# Reading an antibody interface on ribonuclease H

The starting design is an antibody Fv set against ribonuclease H, an enzyme that cleaves the RNA of RNA–DNA hybrids. Its heavy chain (HC) lies across the target's strands, while its light chain (LC) reaches from a strand to a helix and the loop beyond. Every structure and binding outcome here is computed, and none comes from an experiment.

Target: MKKIYDIFVDGSSLGNPGAAGGGFIIKNTQGEVLIEKSIPFGIKTNNEAEYMALIEALQYAQNNGIRRIRIFTDSELMYRQLGGKYKVKAPNLKLLYNYTLTLLKRFEKWDIIHIHRNLNKDADRLAKQAAMEVKK

Starting design: VH: EVQLVQSGAEVKKPGESLKISCKGSGYSFTGPFIGWVRQMPGKGLEWMGIIFMTYSITRYSPSFQGQVTISADKSISTAYLQWSSLKASDTAMYYCARSDEWFPELEFWGQGTLVTVSS VL: DIQMTQSPSSLSASVGDRVTITCRASQSIIHKLNWYQQKPGKAPKLLIYADDKLQSGVPSRFSGSGSGTDFTLTISSLQPEDFATYYCQQRGIIPYTFGQGTKVEVK

Numbering runs sequentially along each chain. Antibody residues carry HC or LC, and unlabelled residues are the target's. Each trial mutates the parent sequence, the best design up to that point.

## 1. LC Tyr96Trp

Q: LC Tyr96, in CDR-L3, has no steady contact with the target. Would you keep the LC Tyr96Trp variant or drop it?

A: Drop it; predicted binding suffers. No reliable pose emerges, and the contacts don't explain why. The larger ring may crowd neighbouring loops.

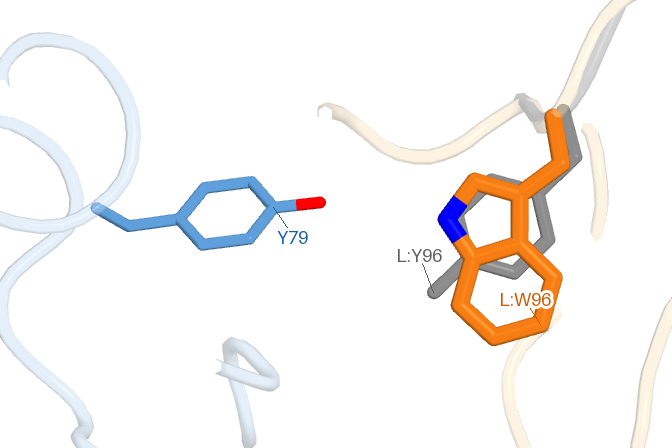
LC Tyr96Trp near Tyr79, with the old side chain gray, the new one orange and target residues blue. Only one of the repeated predictions is pictured each time, with dashes for its possible hydrogen bonds; a bond that most other predictions lack is treated as absent in the text.

## 2. HC Tyr55Glu/Trp102Gln/Pro104Arg

Q: HC Tyr55 hydrogen-bonds to Asp6 and lies against it, Phe8, Lys27 and Phe72. HC Trp102 rests on Ile4, Arg68 and Lys109, and HC Pro104 grazes Asp111. If HC Tyr55Glu/Trp102Gln/Pro104Arg were adopted, would it be worth keeping?

A: No, predicted binding declines sharply, and the pose is uncertain. Removing two aromatic rings plausibly costs packing, though no single mutation can be blamed.

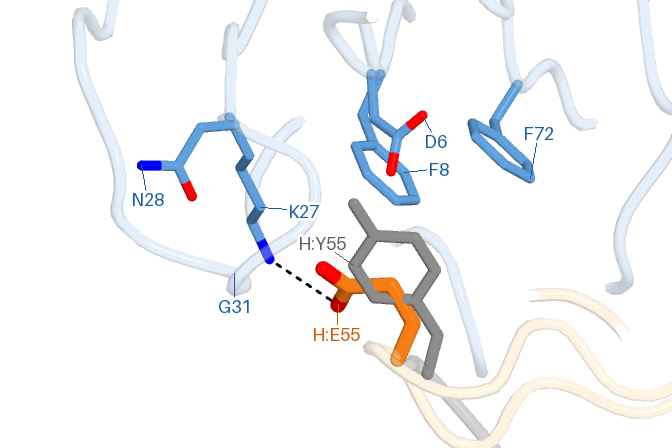
HC Tyr55Glu with Asp6, Phe8, Lys27 and Phe72.

## 3. HC Glu101Ile/Phe103Tyr and LC Lys32Leu

Q: HC Glu101 forms a salt bridge with Arg68, and HC Phe103 contacts Arg70 and Ile113. LC Lys32 pairs with Asp111 and hydrogen-bonds to the Trp110 backbone. Does HC Glu101Ile/Phe103Tyr with LC Lys32Leu raise predicted binding?

A: It doesn't; it lowers it greatly, leaving no dependable pose. Isoleucine and leucine cannot form salt bridges, which may explain the loss.

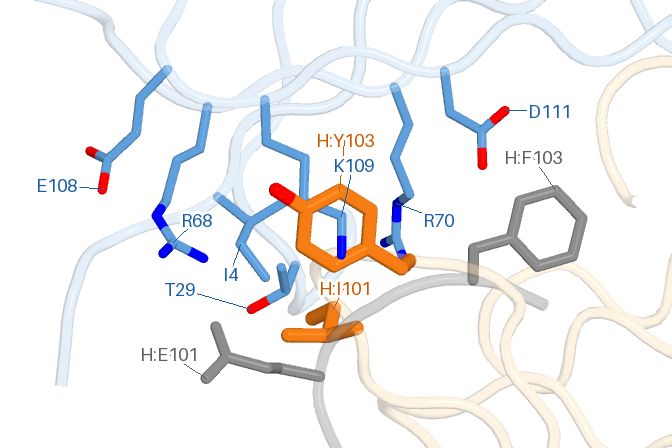
HC Glu101Ile/Phe103Tyr, laid onto the earlier design's pose, with Arg68, Arg70, Lys109 and Asp111.

## 4. HC Glu101Ile and LC Lys32His

Q: HC Glu101 and LC Lys32 again start out paired with Arg68 and Asp111. Would you keep or drop HC Glu101Ile with LC Lys32His?

A: Drop it; binding is expected to weaken, and the placement is unclear. Histidine is shorter than lysine and mostly neutral, so both charge pairs are probably compromised.

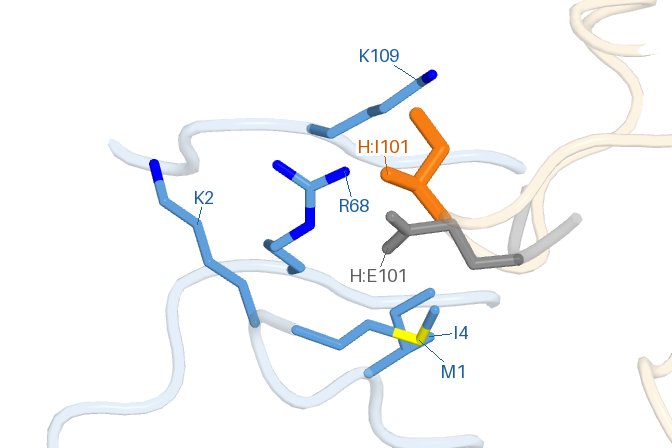
HC Glu101Ile with Ile4, Arg68 and Lys109.

## 5. LC Ser28Thr/Gly92Lys

Q: LC Ser28 touches Lys85, and LC Gly92 brushes Tyr79 and Gly83. Would LC Ser28Thr/Gly92Lys be worth adopting?

A: No, modelled binding declines, without a settled pose. A new positive charge may be unwelcome near Arg80 and Lys85, but the threonine could also contribute.

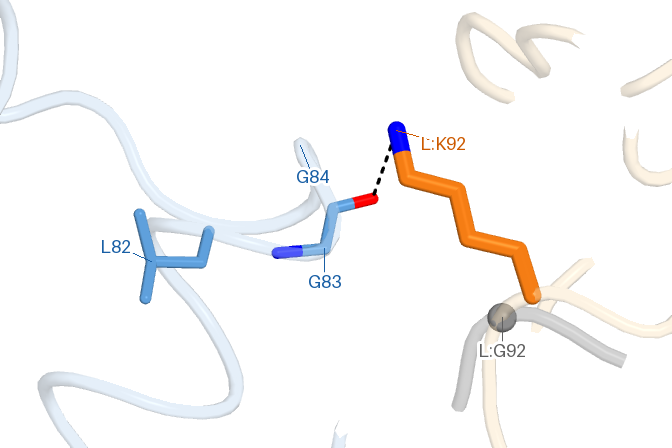
LC Gly92Lys with Leu82, Gly83 and Gly84.

## 6. HC Tyr55Phe and LC Ile30Val

Q: HC Tyr55 bonds to Asp6 amid Phe8, Lys27 and Phe72, while LC Ile30 leans on Lys85. Can you say whether HC Tyr55Phe with LC Ile30Val raises binding?

A: It doesn't; predicted binding falls, and no trustworthy pose results. Phenylalanine lacks the hydroxyl that suits Asp6, and valine has less reach. Either could matter.

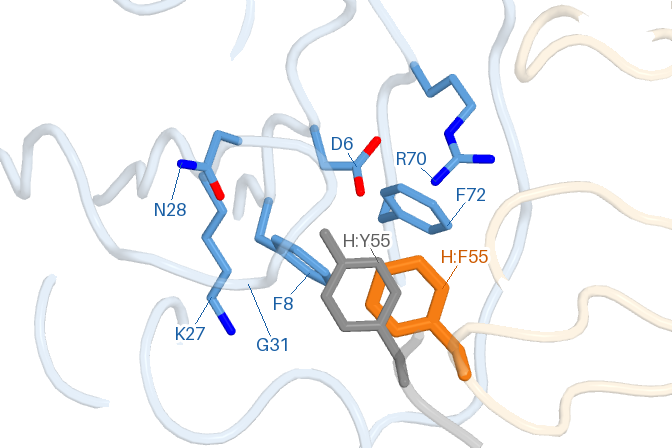
HC Tyr55Phe with Asp6, Phe8, Lys27 and Phe72.

## 7. HC Phe103Tyr

Q: HC Phe103, in CDR-H3, sits against Arg70 and Ile113. Would you keep or drop HC Phe103Tyr alone?

A: Either way; predicted binding hardly shifts, so the parent sequence stays. The tyrosine contacts Lys109 and Asp111 instead, apparently an even trade. This points to the lost charges as the likelier problem in trial 3.

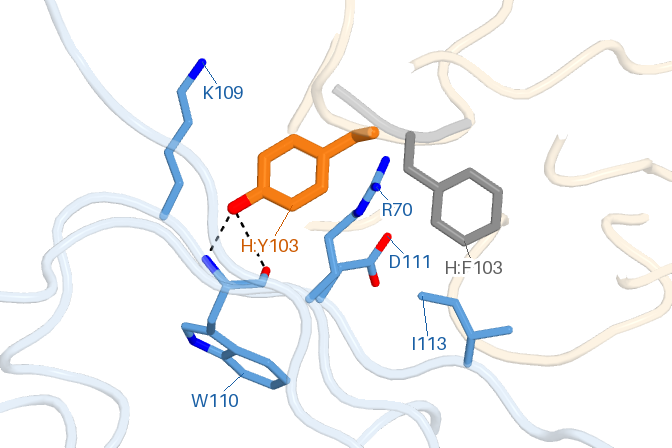
HC Phe103Tyr with Arg70, Lys109, Asp111 and Ile113.

## 8. HC Gly31Glu and LC Ile93Leu

Q: HC Gly31 just reaches Arg70, and LC Ile93 rests on Tyr79 and Gly83. If HC Gly31Glu and LC Ile93Leu were adopted, would they be worth keeping?

A: Yes, predicted binding improves, and both enter the parent sequence. LC Leu93 keeps the old contacts and adds Arg80 and Gly84, while HC Glu31 finds no steady partner. Leucine branches farther from the backbone and may fit this helix end better, although the pair is only tested together.

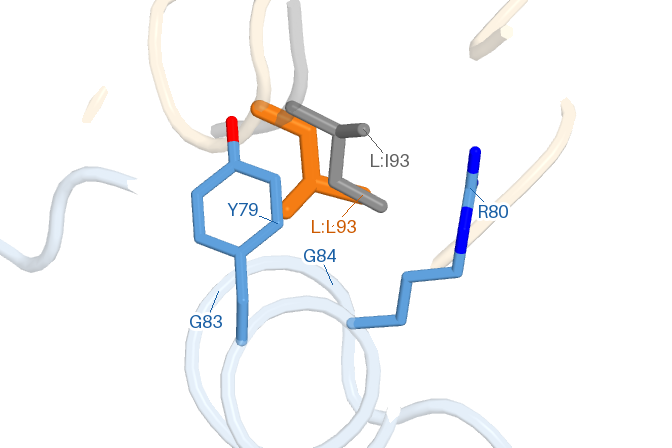
LC Ile93Leu with Tyr79, Arg80, Gly83 and Gly84.

## 9. HC Pro32Gly and LC Leu93Glu

Q: HC Pro32 lies against Arg70, and LC Leu93 covers Tyr79, Arg80, Gly83 and Gly84. Does HC Pro32Gly with LC Leu93Glu raise binding?

A: It doesn't; computed binding drops steeply, and the pose is unresolved. Glycine may loosen CDR-H1, and glutamate puts a charge where a nonpolar side chain fitted.

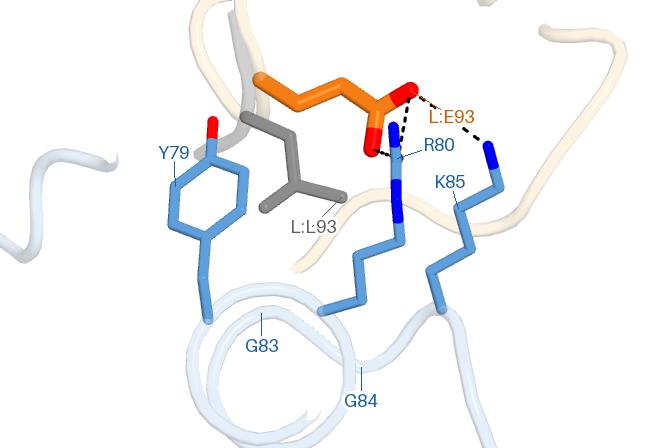
LC Leu93Glu with Tyr79, Arg80, Gly83 and Gly84.

## 10. HC Tyr55Glu

Q: HC Tyr55, in CDR-H2, still bonds to Asp6 and nestles among Phe8, Lys27 and Phe72. Would you keep or drop HC Tyr55Glu alone?

A: Drop it; predicted binding suffers badly, with no convincing pose. This time the mutation is isolated. Glutamate likely forfeits the aromatic packing and repels Asp6, and it may account for much of the loss in trial 2.

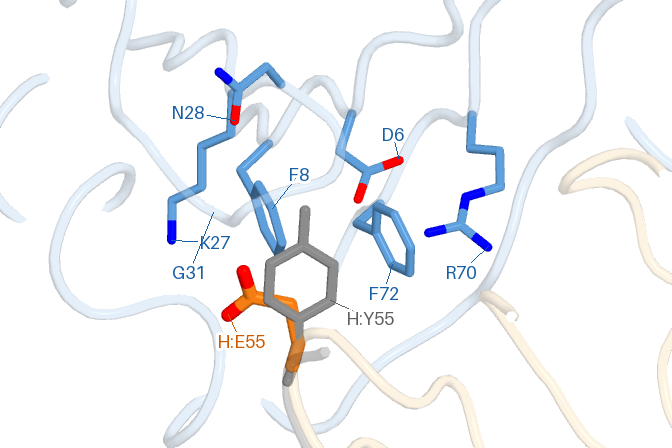
HC Tyr55Glu with Asp6, Phe8, Lys27, Arg70 and Phe72.

## 11. HC Arg59Leu/Trp102Phe and LC Leu93Trp

Q: HC Arg59 touches His114 and hydrogen-bonds to its backbone. HC Trp102 contacts Ile4, Arg68 and Lys109, and its backbone bonds to Arg70. LC Leu93 spans Tyr79, Arg80, Gly83 and Gly84. Would HC Arg59Leu/Trp102Phe with LC Leu93Trp be worth adopting?

A: No, predicted binding declines heavily, and the placement is unreliable. Leucine cannot replace arginine's hydrogen bond, and tryptophan may be too bulky at the helix end. The individual effects remain unknown.

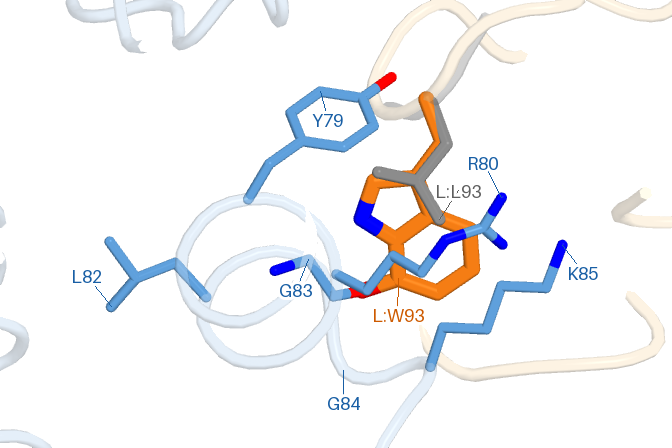
LC Leu93Trp with Tyr79, Arg80, Gly83 and Gly84.

## 12. HC Pro104Met

Q: HC Pro104, in CDR-H3, makes only glancing contact with Asp111. Can you say whether HC Pro104Met raises binding?

A: It does in the prediction, and it joins the parent sequence. Methionine settles against Asp111 and Ile113. Its long, flexible side chain probably reaches strand surface that proline cannot, and removing the ring may let the loop rearrange.

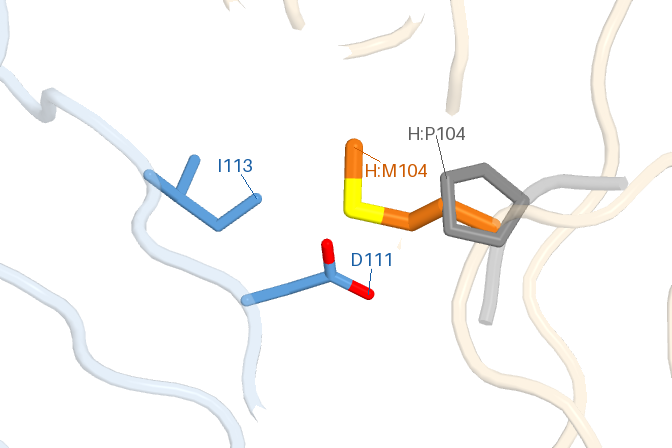
HC Pro104Met with Asp111 and Ile113.

## 13. HC Ser56Gly/Trp102Glu/Phe103Ser

Q: In the current parent sequence, HC Ser56 and HC Trp102 have no steady target contacts, and HC Phe103 touches Ile4. Would you keep or drop HC Ser56Gly/Trp102Glu/Phe103Ser?

A: Keep it; modelled binding improves, and all three carry forward. The backbones of HC Glu102 and HC Ser103 hydrogen-bond to Arg68 and Lys109, respectively, while HC Gly56 has no steady contact. HC Met104 leaves Ile113 for Ile4, Arg70 and Lys109. Shedding the rings may make room for the methionine, and an acidic loop should suit this basic patch, but no mutation is isolated.

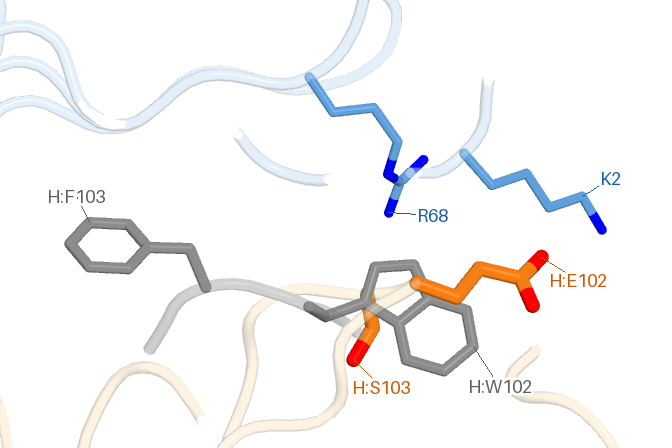
HC Trp102Glu/Phe103Ser with Lys2 and Arg68, the old binder laid onto the new pose.

## 14. HC Glu101Asp and LC Gly92Ile

Q: HC Glu101 now rests on Ile4 and bonds to Arg68 through its own backbone. LC Gly92 skims Tyr79 and Gly83. If HC Glu101Asp and LC Gly92Ile were adopted, would they be worth keeping?

A: Yes, predicted binding improves, and the parent sequence takes both. HC Asp101 preserves the old contacts. LC Ile92 lies against Gly83 and Ile112, its backbone bonding to Tyr79, and LC Ile30 gains packing and a backbone hydrogen bond with Gly83. The backbone of HC Glu102 switches from Arg68 to Lys109.

Salt bridges from HC Glu105 to Lys109 and from LC Lys32 to Asp111 disappear. A snugger light chain plausibly outweighs them, though the aspartate may share the credit.

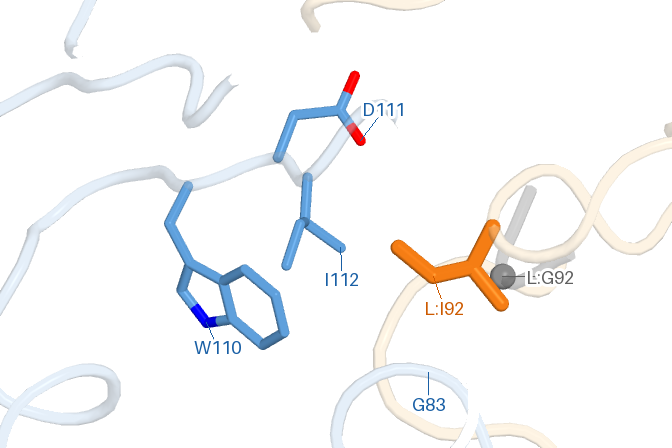
LC Gly92Ile with Gly83, Trp110, Asp111 and Ile112.

## 15. HC Phe33Tyr

Q: HC Phe33, in CDR-H1, lightly touches Arg70. Does HC Phe33Tyr raise binding?

A: It doesn't; it lowers predicted binding. Tyrosine touches Arg70 just as lightly, but contacts shift elsewhere. HC Ile57 loses Phe8, and HC Met104 loses Arg68. HC Glu102 gains Lys2 and moves its backbone bond from Lys109 to Arg68, while LC Lys32 regains its salt bridge with Asp111. The hydroxyl may nudge the loops into poorer packing.

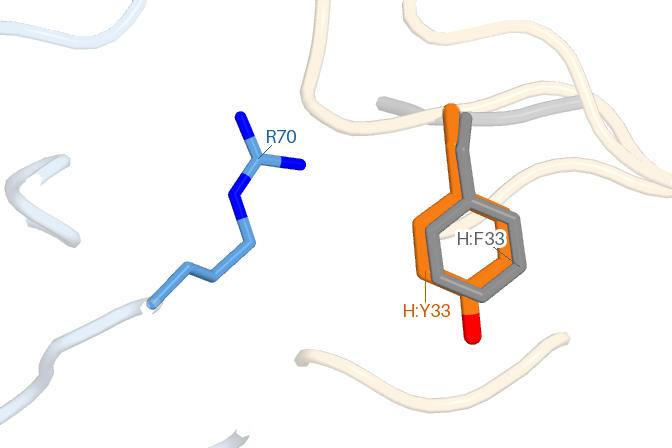
HC Phe33Tyr with Arg70.

## The resulting design

The best design comes from trial 14 and carries HC Gly31Glu/Ser56Gly/Glu101Asp/Trp102Glu/Phe103Ser/Pro104Met and LC Gly92Ile/Ile93Leu. It is predicted to bind far better than the start, with a confidently modelled interface.

Final design: VH: EVQLVQSGAEVKKPGESLKISCKGSGYSFTEPFIGWVRQMPGKGLEWMGIIFMTYGITRYSPSFQGQVTISADKSISTAYLQWSSLKASDTAMYYCARSDDESMELEFWGQGTLVTVSS VL: DIQMTQSPSSLSASVGDRVTITCRASQSIIHKLNWYQQKPGKAPKLLIYADDKLQSGVPSRFSGSGSGTDFTLTISSLQPEDFATYYCQQRILIPYTFGQGTKVEVK

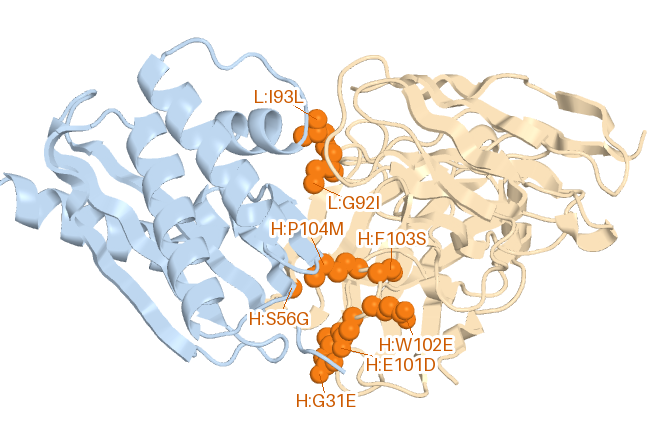
The whole final complex, with the target pale blue, the binder pale orange and side chains that differ from the start as orange spheres.

## What this target wants

On the strands, the predictions favor tyrosine at HC 55, offering a ring to Phe8 and Phe72 and a hydroxyl to Asp6. Nonpolar HC Phe52 and HC Ile57 flank it, and HC Arg59 bonds to His114. Near Ile4, Arg68, Arg70 and Lys109, they favor flexible methionine at HC 104, preceded by acidic residues at HC 101 and 102 and a small one at HC 103.

Around Tyr79 and Gly83, they favor medium-sized aliphatic side chains at LC 92 and 93. LC Lys32 hydrogen-bonds to the Trp110 backbone, and LC Arg91 supplies a positive partner for Asp111.

The predictions argue against glutamate at HC 55, tyrosine at HC 33 and tryptophan at LC 96. More tentatively, since these changes come only in combinations, they disfavor charges at LC 92 or 93, a bulky ring at LC 93, and removing the charges at HC 101 and LC 32 together.